The target is a putative restriction endonuclease domain-containing protein from the Terrabacteria group, possibly a single domain of it: MVRPYRFSLEEFLKLPLPERGVELLEGEIYQMAPIGPRHAYAVNRWNRVFSSLPEVFVQVQGPLALPPDTYLEPDLALLRPGDYRERLPRPEDVLLVVEVADASLDYDLTKKVPLYAKAGVPEVWVQDLLGGKLLLFRTPEEDHYREQIWVRPGERVSPLAFPEAFLEVPW

The starting design is an 81-residue minibinder: MEKKRLDVGEFVPNGQELEVDPMTAQIAKAILEYFGVEIEIIEKDGKTYLRPKGEVTEEKAPLEIEISESKTDPRIFRLRR

The site has two adjoining parts. Binder helix 2 lies across a largely hydrophobic target surface that includes Tyr5, Phe7, Leu15 to Pro18, Val22 and Ile29. Binder strand 5 forms backbone hydrogen bonds with target Tyr5, Ile29 and Gln31. All structures and binding effects described here are computed, and none is measured. Each trial modifies the parent sequence, meaning the best design so far.

With I65L/P74I/R75K in place, the binder is predicted to bind more tightly, and this becomes the parent sequence. In strand 5, Ile74 keeps the proline's contact with target Tyr107 but gives up Tyr30 and Met32, while Lys75 retains the backbone bond to target Gln31 and adds packing against it. Leu65 makes no steady contact. Isoleucine generally suits a strand better than proline, although no replacement is isolated here.

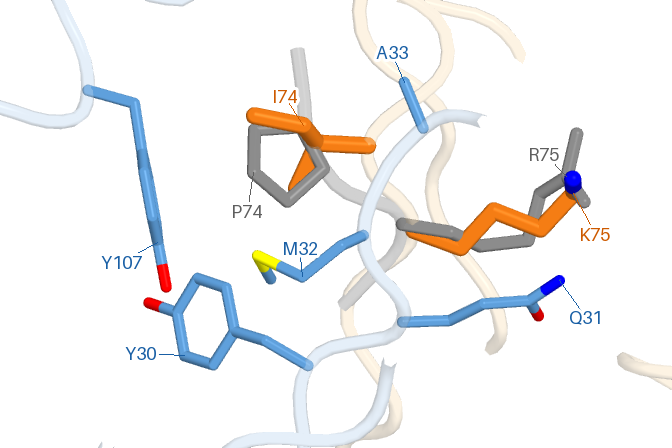
P74I/R75K near target Tyr30, Gln31 and Tyr107, with old side chains gray, new ones orange and target residues blue. These views use one predicted model apiece and draw its polar contacts as dashes; a bond that most other predictions lack is treated as absent in the text.

Grafting I31V/I76V/F77H onto the parent sequence greatly loosens its predicted grip. The shorter Val31 in helix 2 no longer reaches target Ile29. The pose shifts: Val76 moves from target Tyr30 to Tyr5, and His77 leaves Ile29 and Gln31 for Val2, Arg3 and Pro4. Less hydrophobic bulk around target Ile29 may let the strand slip.

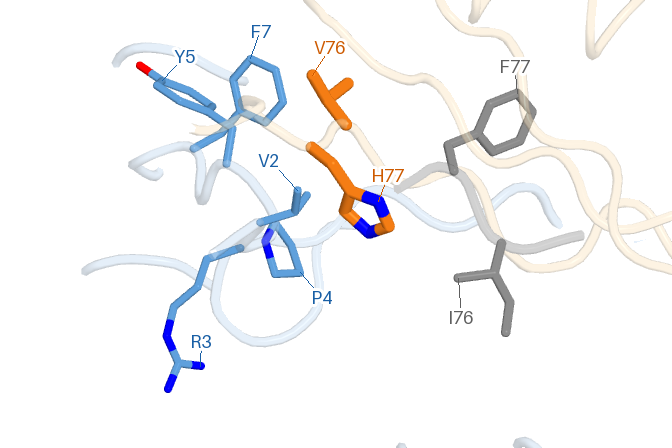
F77H/I76V near target Val2 to Tyr5 and Phe7, with the old binder laid onto the new pose.

The F35V/E64K/D73E variant falls far short of the parent sequence in predicted binding. Val35 keeps target Tyr5 but loses Phe7, and Glu73 packs against target Tyr30 close to the like-charged Glu28. Lys64 has no steady contact. Both lost packing and repulsion are plausible costs.

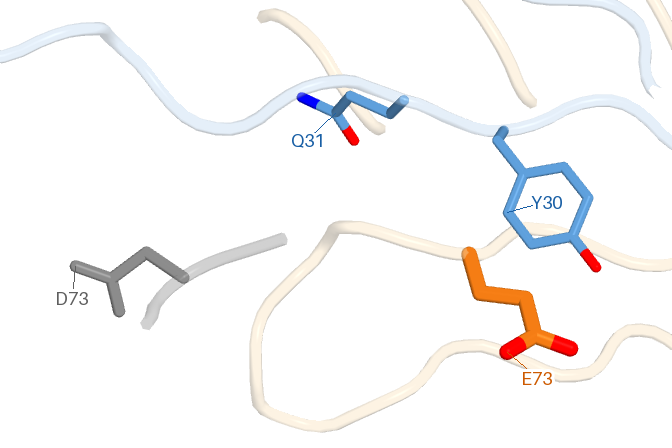
D73E near target Tyr30 and Gln31, with the old binder laid onto the new pose.

Once F35M/T72N is introduced, the binder is expected to bind about as before, so the parent sequence stands. Met35 also loses target Phe7, while Asn72, in a loop, trades packing on target Ala103 for a hydrogen bond to its backbone. Either both replacements are tolerated or their effects cancel.

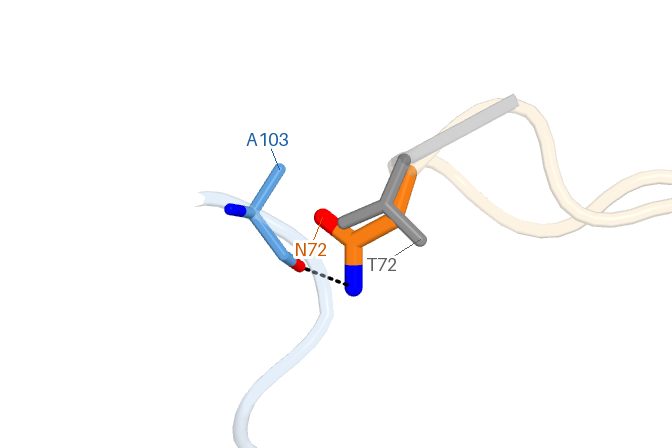
T72N beside target Ala103.

Adding T72N/I76L/R80Y improves the modelled grip, and all three are carried forward. Asn72 both packs on and hydrogen-bonds to target Ala103, and Leu76 extends its predecessor's reach from target Tyr30 to Glu28. Tyr80 adds target Pro4 to the arginine's contacts with Val2 and Arg3. An aromatic ring packs well against proline, and removing a positive charge near target Arg3 may also help.

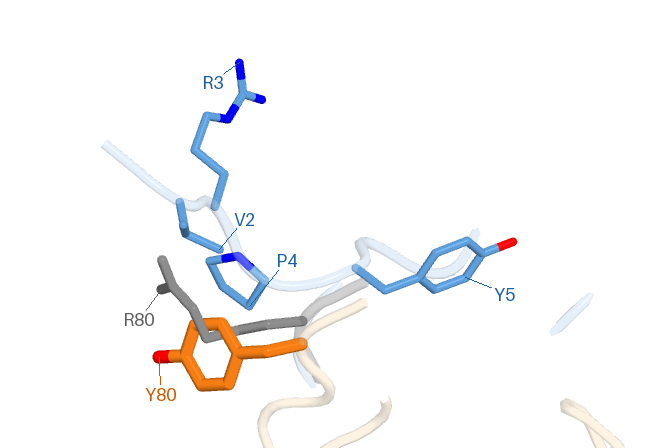
R80Y beside target Val2, Arg3, Pro4 and Tyr5.

In the next trial, M23K/L79I is predicted to perform like the parent sequence and is not retained. Lys23, in helix 2, preserves the methionine's packing and adds a hydrogen bond to the backbone of target Arg20. Ile79 keeps the backbone bond to target Tyr5 and also touches Phe7. The added contacts bring no evident net benefit.

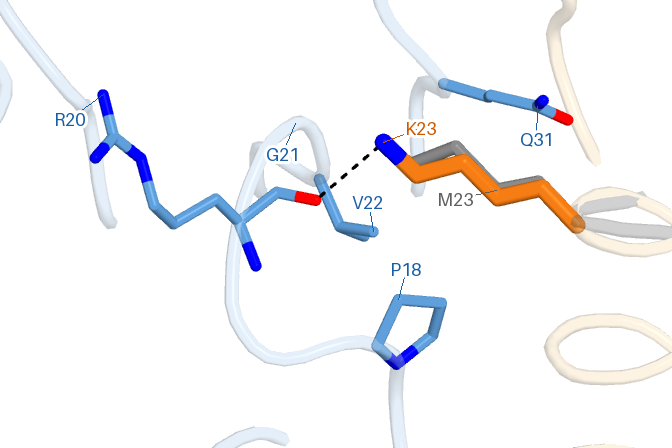
M23K near target Pro18, Arg20, Gly21 and Gln31.

With A30I/I74P/L76F, the computed binding is looser. Ile30 spreads from target Pro16 to Leu15 and Leu17, but its helix neighbours Gln26 and Ile31 lose target Pro18 and Phe7, respectively. Pro74 exchanges target Ser104 for Met32, and Phe76 loses target Glu28. The bulkier residue 30 may displace the helix, or the restored proline may strain the strand.

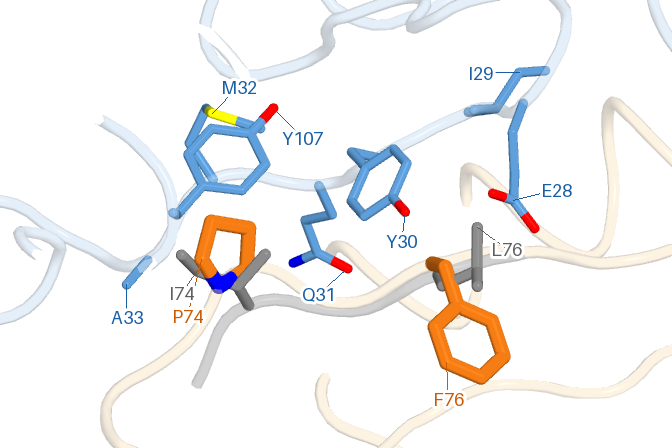
I74P/L76F near target Glu28 to Ala33 and Tyr107.

Grafting on M23K/P62G strengthens the predicted grip and yields a new parent sequence. Lys23 again bonds to the backbone of target Arg20 and packs on Pro18 and Gln31, though no longer on Gly21. Position 62, in helix 3, has no steady target contact before or after. Since M23K brought no gain alongside L79I, the contacts do not explain this result.

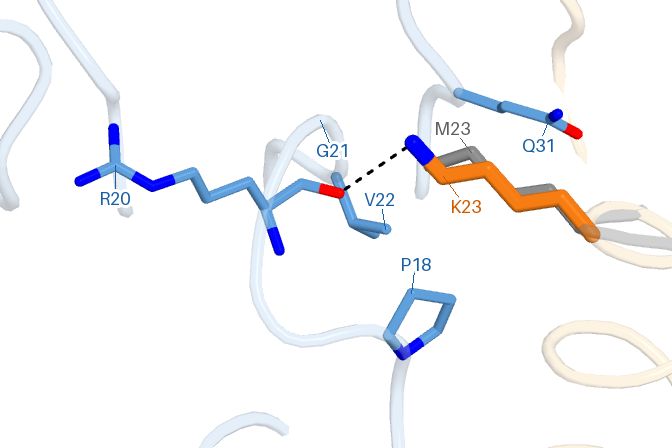
M23K near target Pro18, Arg20 and Gln31.

The K23A/Y34W variant matches the parent sequence in modelled binding and is set aside. Ala23 loses the bond to target Arg20 and only grazes Pro18 and Gln31. Trp34 forfeits the tyrosine's hydrogen bond to target Glu11 but still covers Phe7, Glu11 and Leu15, and reaches Lys14. Neither hydrogen bond seems indispensable, though the larger ring may compensate.

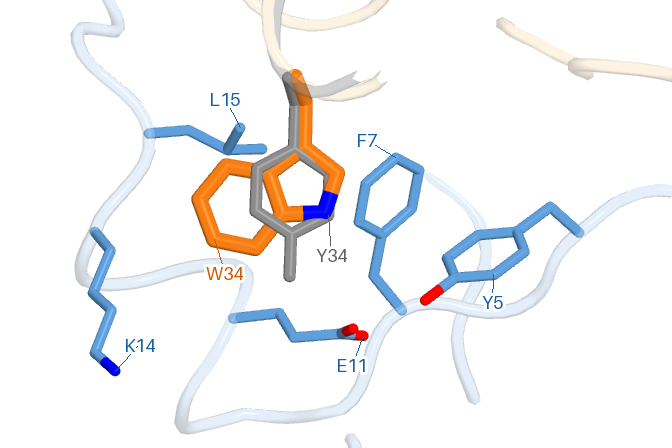
Y34W near target Phe7, Glu11, Lys14 and Leu15.

Once I27M/L79N/Y80E is introduced, the binder is expected to bind far more loosely. Met27 retains the isoleucine's hydrophobic partners. Asn79, however, loses both packing and backbone bonding with target Tyr5, Glu80 leaves target Val2, Arg3 and Pro4, and the pose shifts. The polar replacements at the strand's end are therefore the likelier cause.

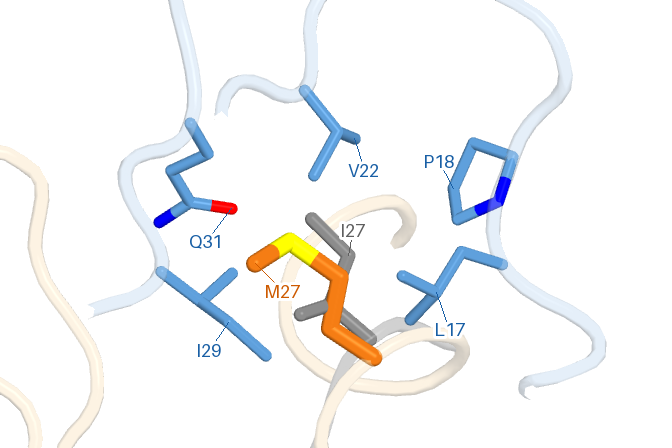
I27M among target Leu17, Pro18, Val22 and Gln31.

Applying K23L/F35Y/K75S weakens the predicted grip. Leu23 leaves target Pro18 and Arg20, instead touching Pro34 and bonding through its backbone to Gln31. Tyr35 keeps target Phe7 but loses Tyr5, and the short Ser75 keeps only its backbone bond to target Gln31. Binder Thr24 also loses its hydrogen bond to that glutamine, suggesting a less well seated helix.

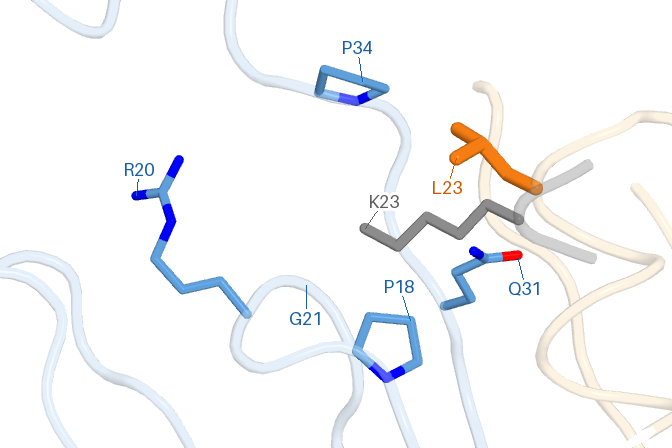
K23L near target Pro18, Arg20, Gln31 and Pro34.

The K23L/F35V/D73Y variant is predicted to underperform the parent sequence by a wide margin. Leu23 packs on target Pro18 and Gln31 but cannot replace the lysine's bond to Arg20. Val35 loses both target Tyr5 and Phe7, Tyr73 moves from target Ala33 to Tyr30, and the strand changes register. Valine may be too small at position 35, although both trials containing it also alter Asp73.

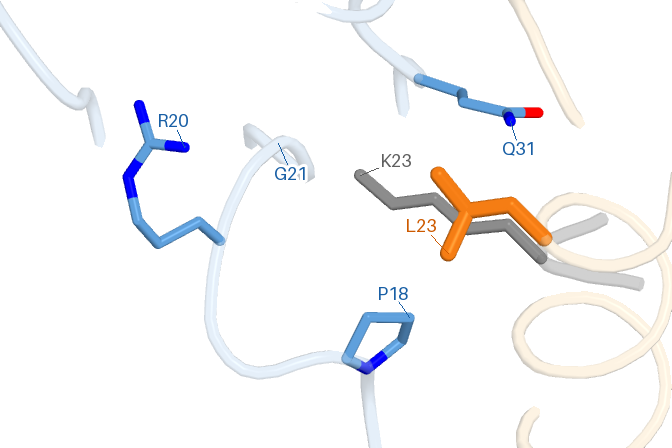
K23L near target Pro18, Arg20 and Gln31.

With T24I/F35Y, modelled binding is much looser. Ile24 lacks the hydroxyl with which threonine bonds to target Gln31, and adjacent Lys23 loses target Pro18 and Arg20. Tyr35 now keeps target Tyr5 but loses Phe7. In neither trial does tyrosine bridge both rings, perhaps because its hydroxyl fits poorly there.

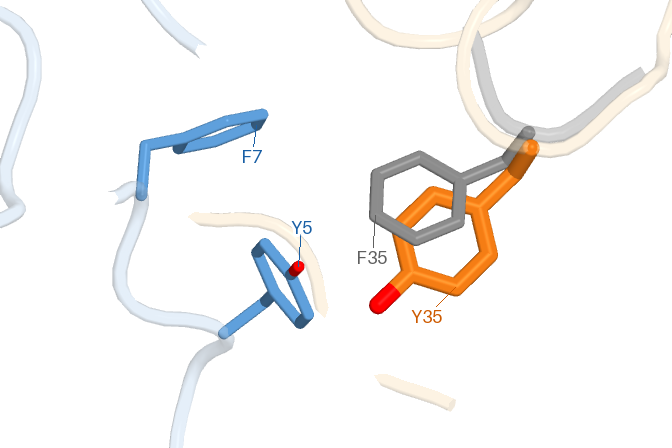
F35Y beside target Tyr5 and Phe7.

Grafting on I27S/D73P/F77L sharply reduces the computed grip. Ser27 hydrogen-bonds to target Gln31 but abandons the packing on Leu17, Pro18 and Val22. Leu77 keeps the backbone bond to target Ile29 without the phenylalanine's packing, and Pro73 moves from target Ala33 to Ala103. A new polar bond probably cannot repay so much lost hydrophobic contact.

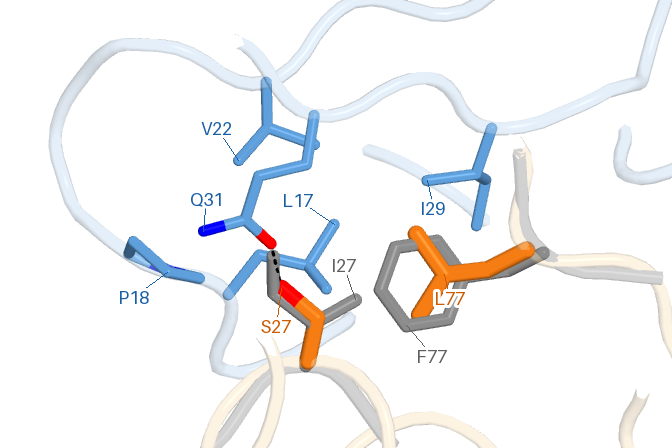
I27S/F77L near target Leu17, Pro18, Val22, Ile29 and Gln31.

The Y34N/L79F/R81D variant lags far behind the parent sequence in predicted binding. Asn34 keeps only target Leu15, losing Phe7 and Glu11. Phe79 loses its hold on target Tyr5, and Asp81 lacks even the arginine's faint contacts. Position 34 plausibly needs a large ring, whereas position 79 may not accommodate one.

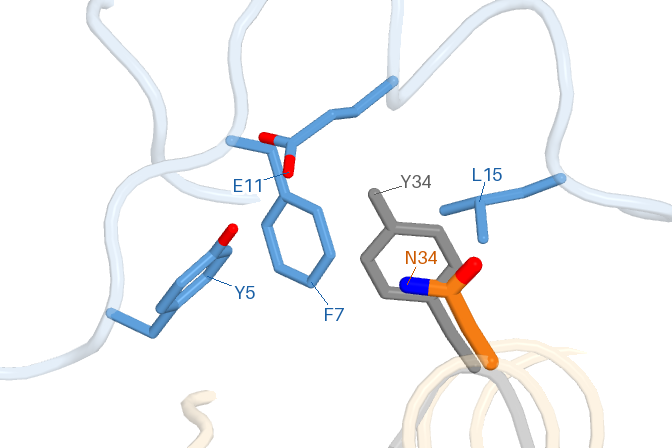
Y34N near target Phe7, Glu11 and Leu15.

The best design overall carries M23K/P62G/I65L/T72N/P74I/R75K/I76L/R80Y. It has a confidently modelled interface and is predicted to bind far better than the starting design: MEKKRLDVGEFVPNGQELEVDPKTAQIAKAILEYFGVEIEIIEKDGKTYLRPKGEVTEEKAGLELEISESKNDIKLFRLYR

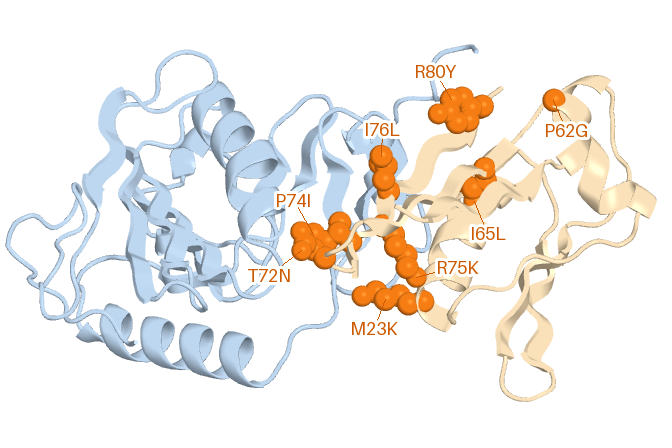
The final complex, with the target pale blue, the binder pale orange and side chains that differ from the start as orange spheres.

Although every trial combines replacements, the predictions favor a consistent arrangement. On helix 2, they favor sizeable aliphatic side chains at binder positions 27 and 31, threonine at 24 to bond with target Gln31, a large aromatic at 34 against target Phe7 and Leu15, and phenylalanine at 35 to span target Tyr5 and Phe7. Methionine at 35 may be tolerated, and position 23 appears more permissive.

On strand 5, they favor intact backbone pairing from binder positions 75, 77 and 79 to target Gln31, Ile29 and Tyr5. The preferred side chains are isoleucine at 74, lysine at 75, leucine at 76, phenylalanine at 77, leucine or isoleucine at 79 and tyrosine at 80, with Arg78 retained opposite target Glu28. The changes to avoid, on this evidence, are small or polar residues at the hydrophobic anchors, valine or tyrosine at 35, extra negative charge near target Glu28, and combinations that move the strand out of register.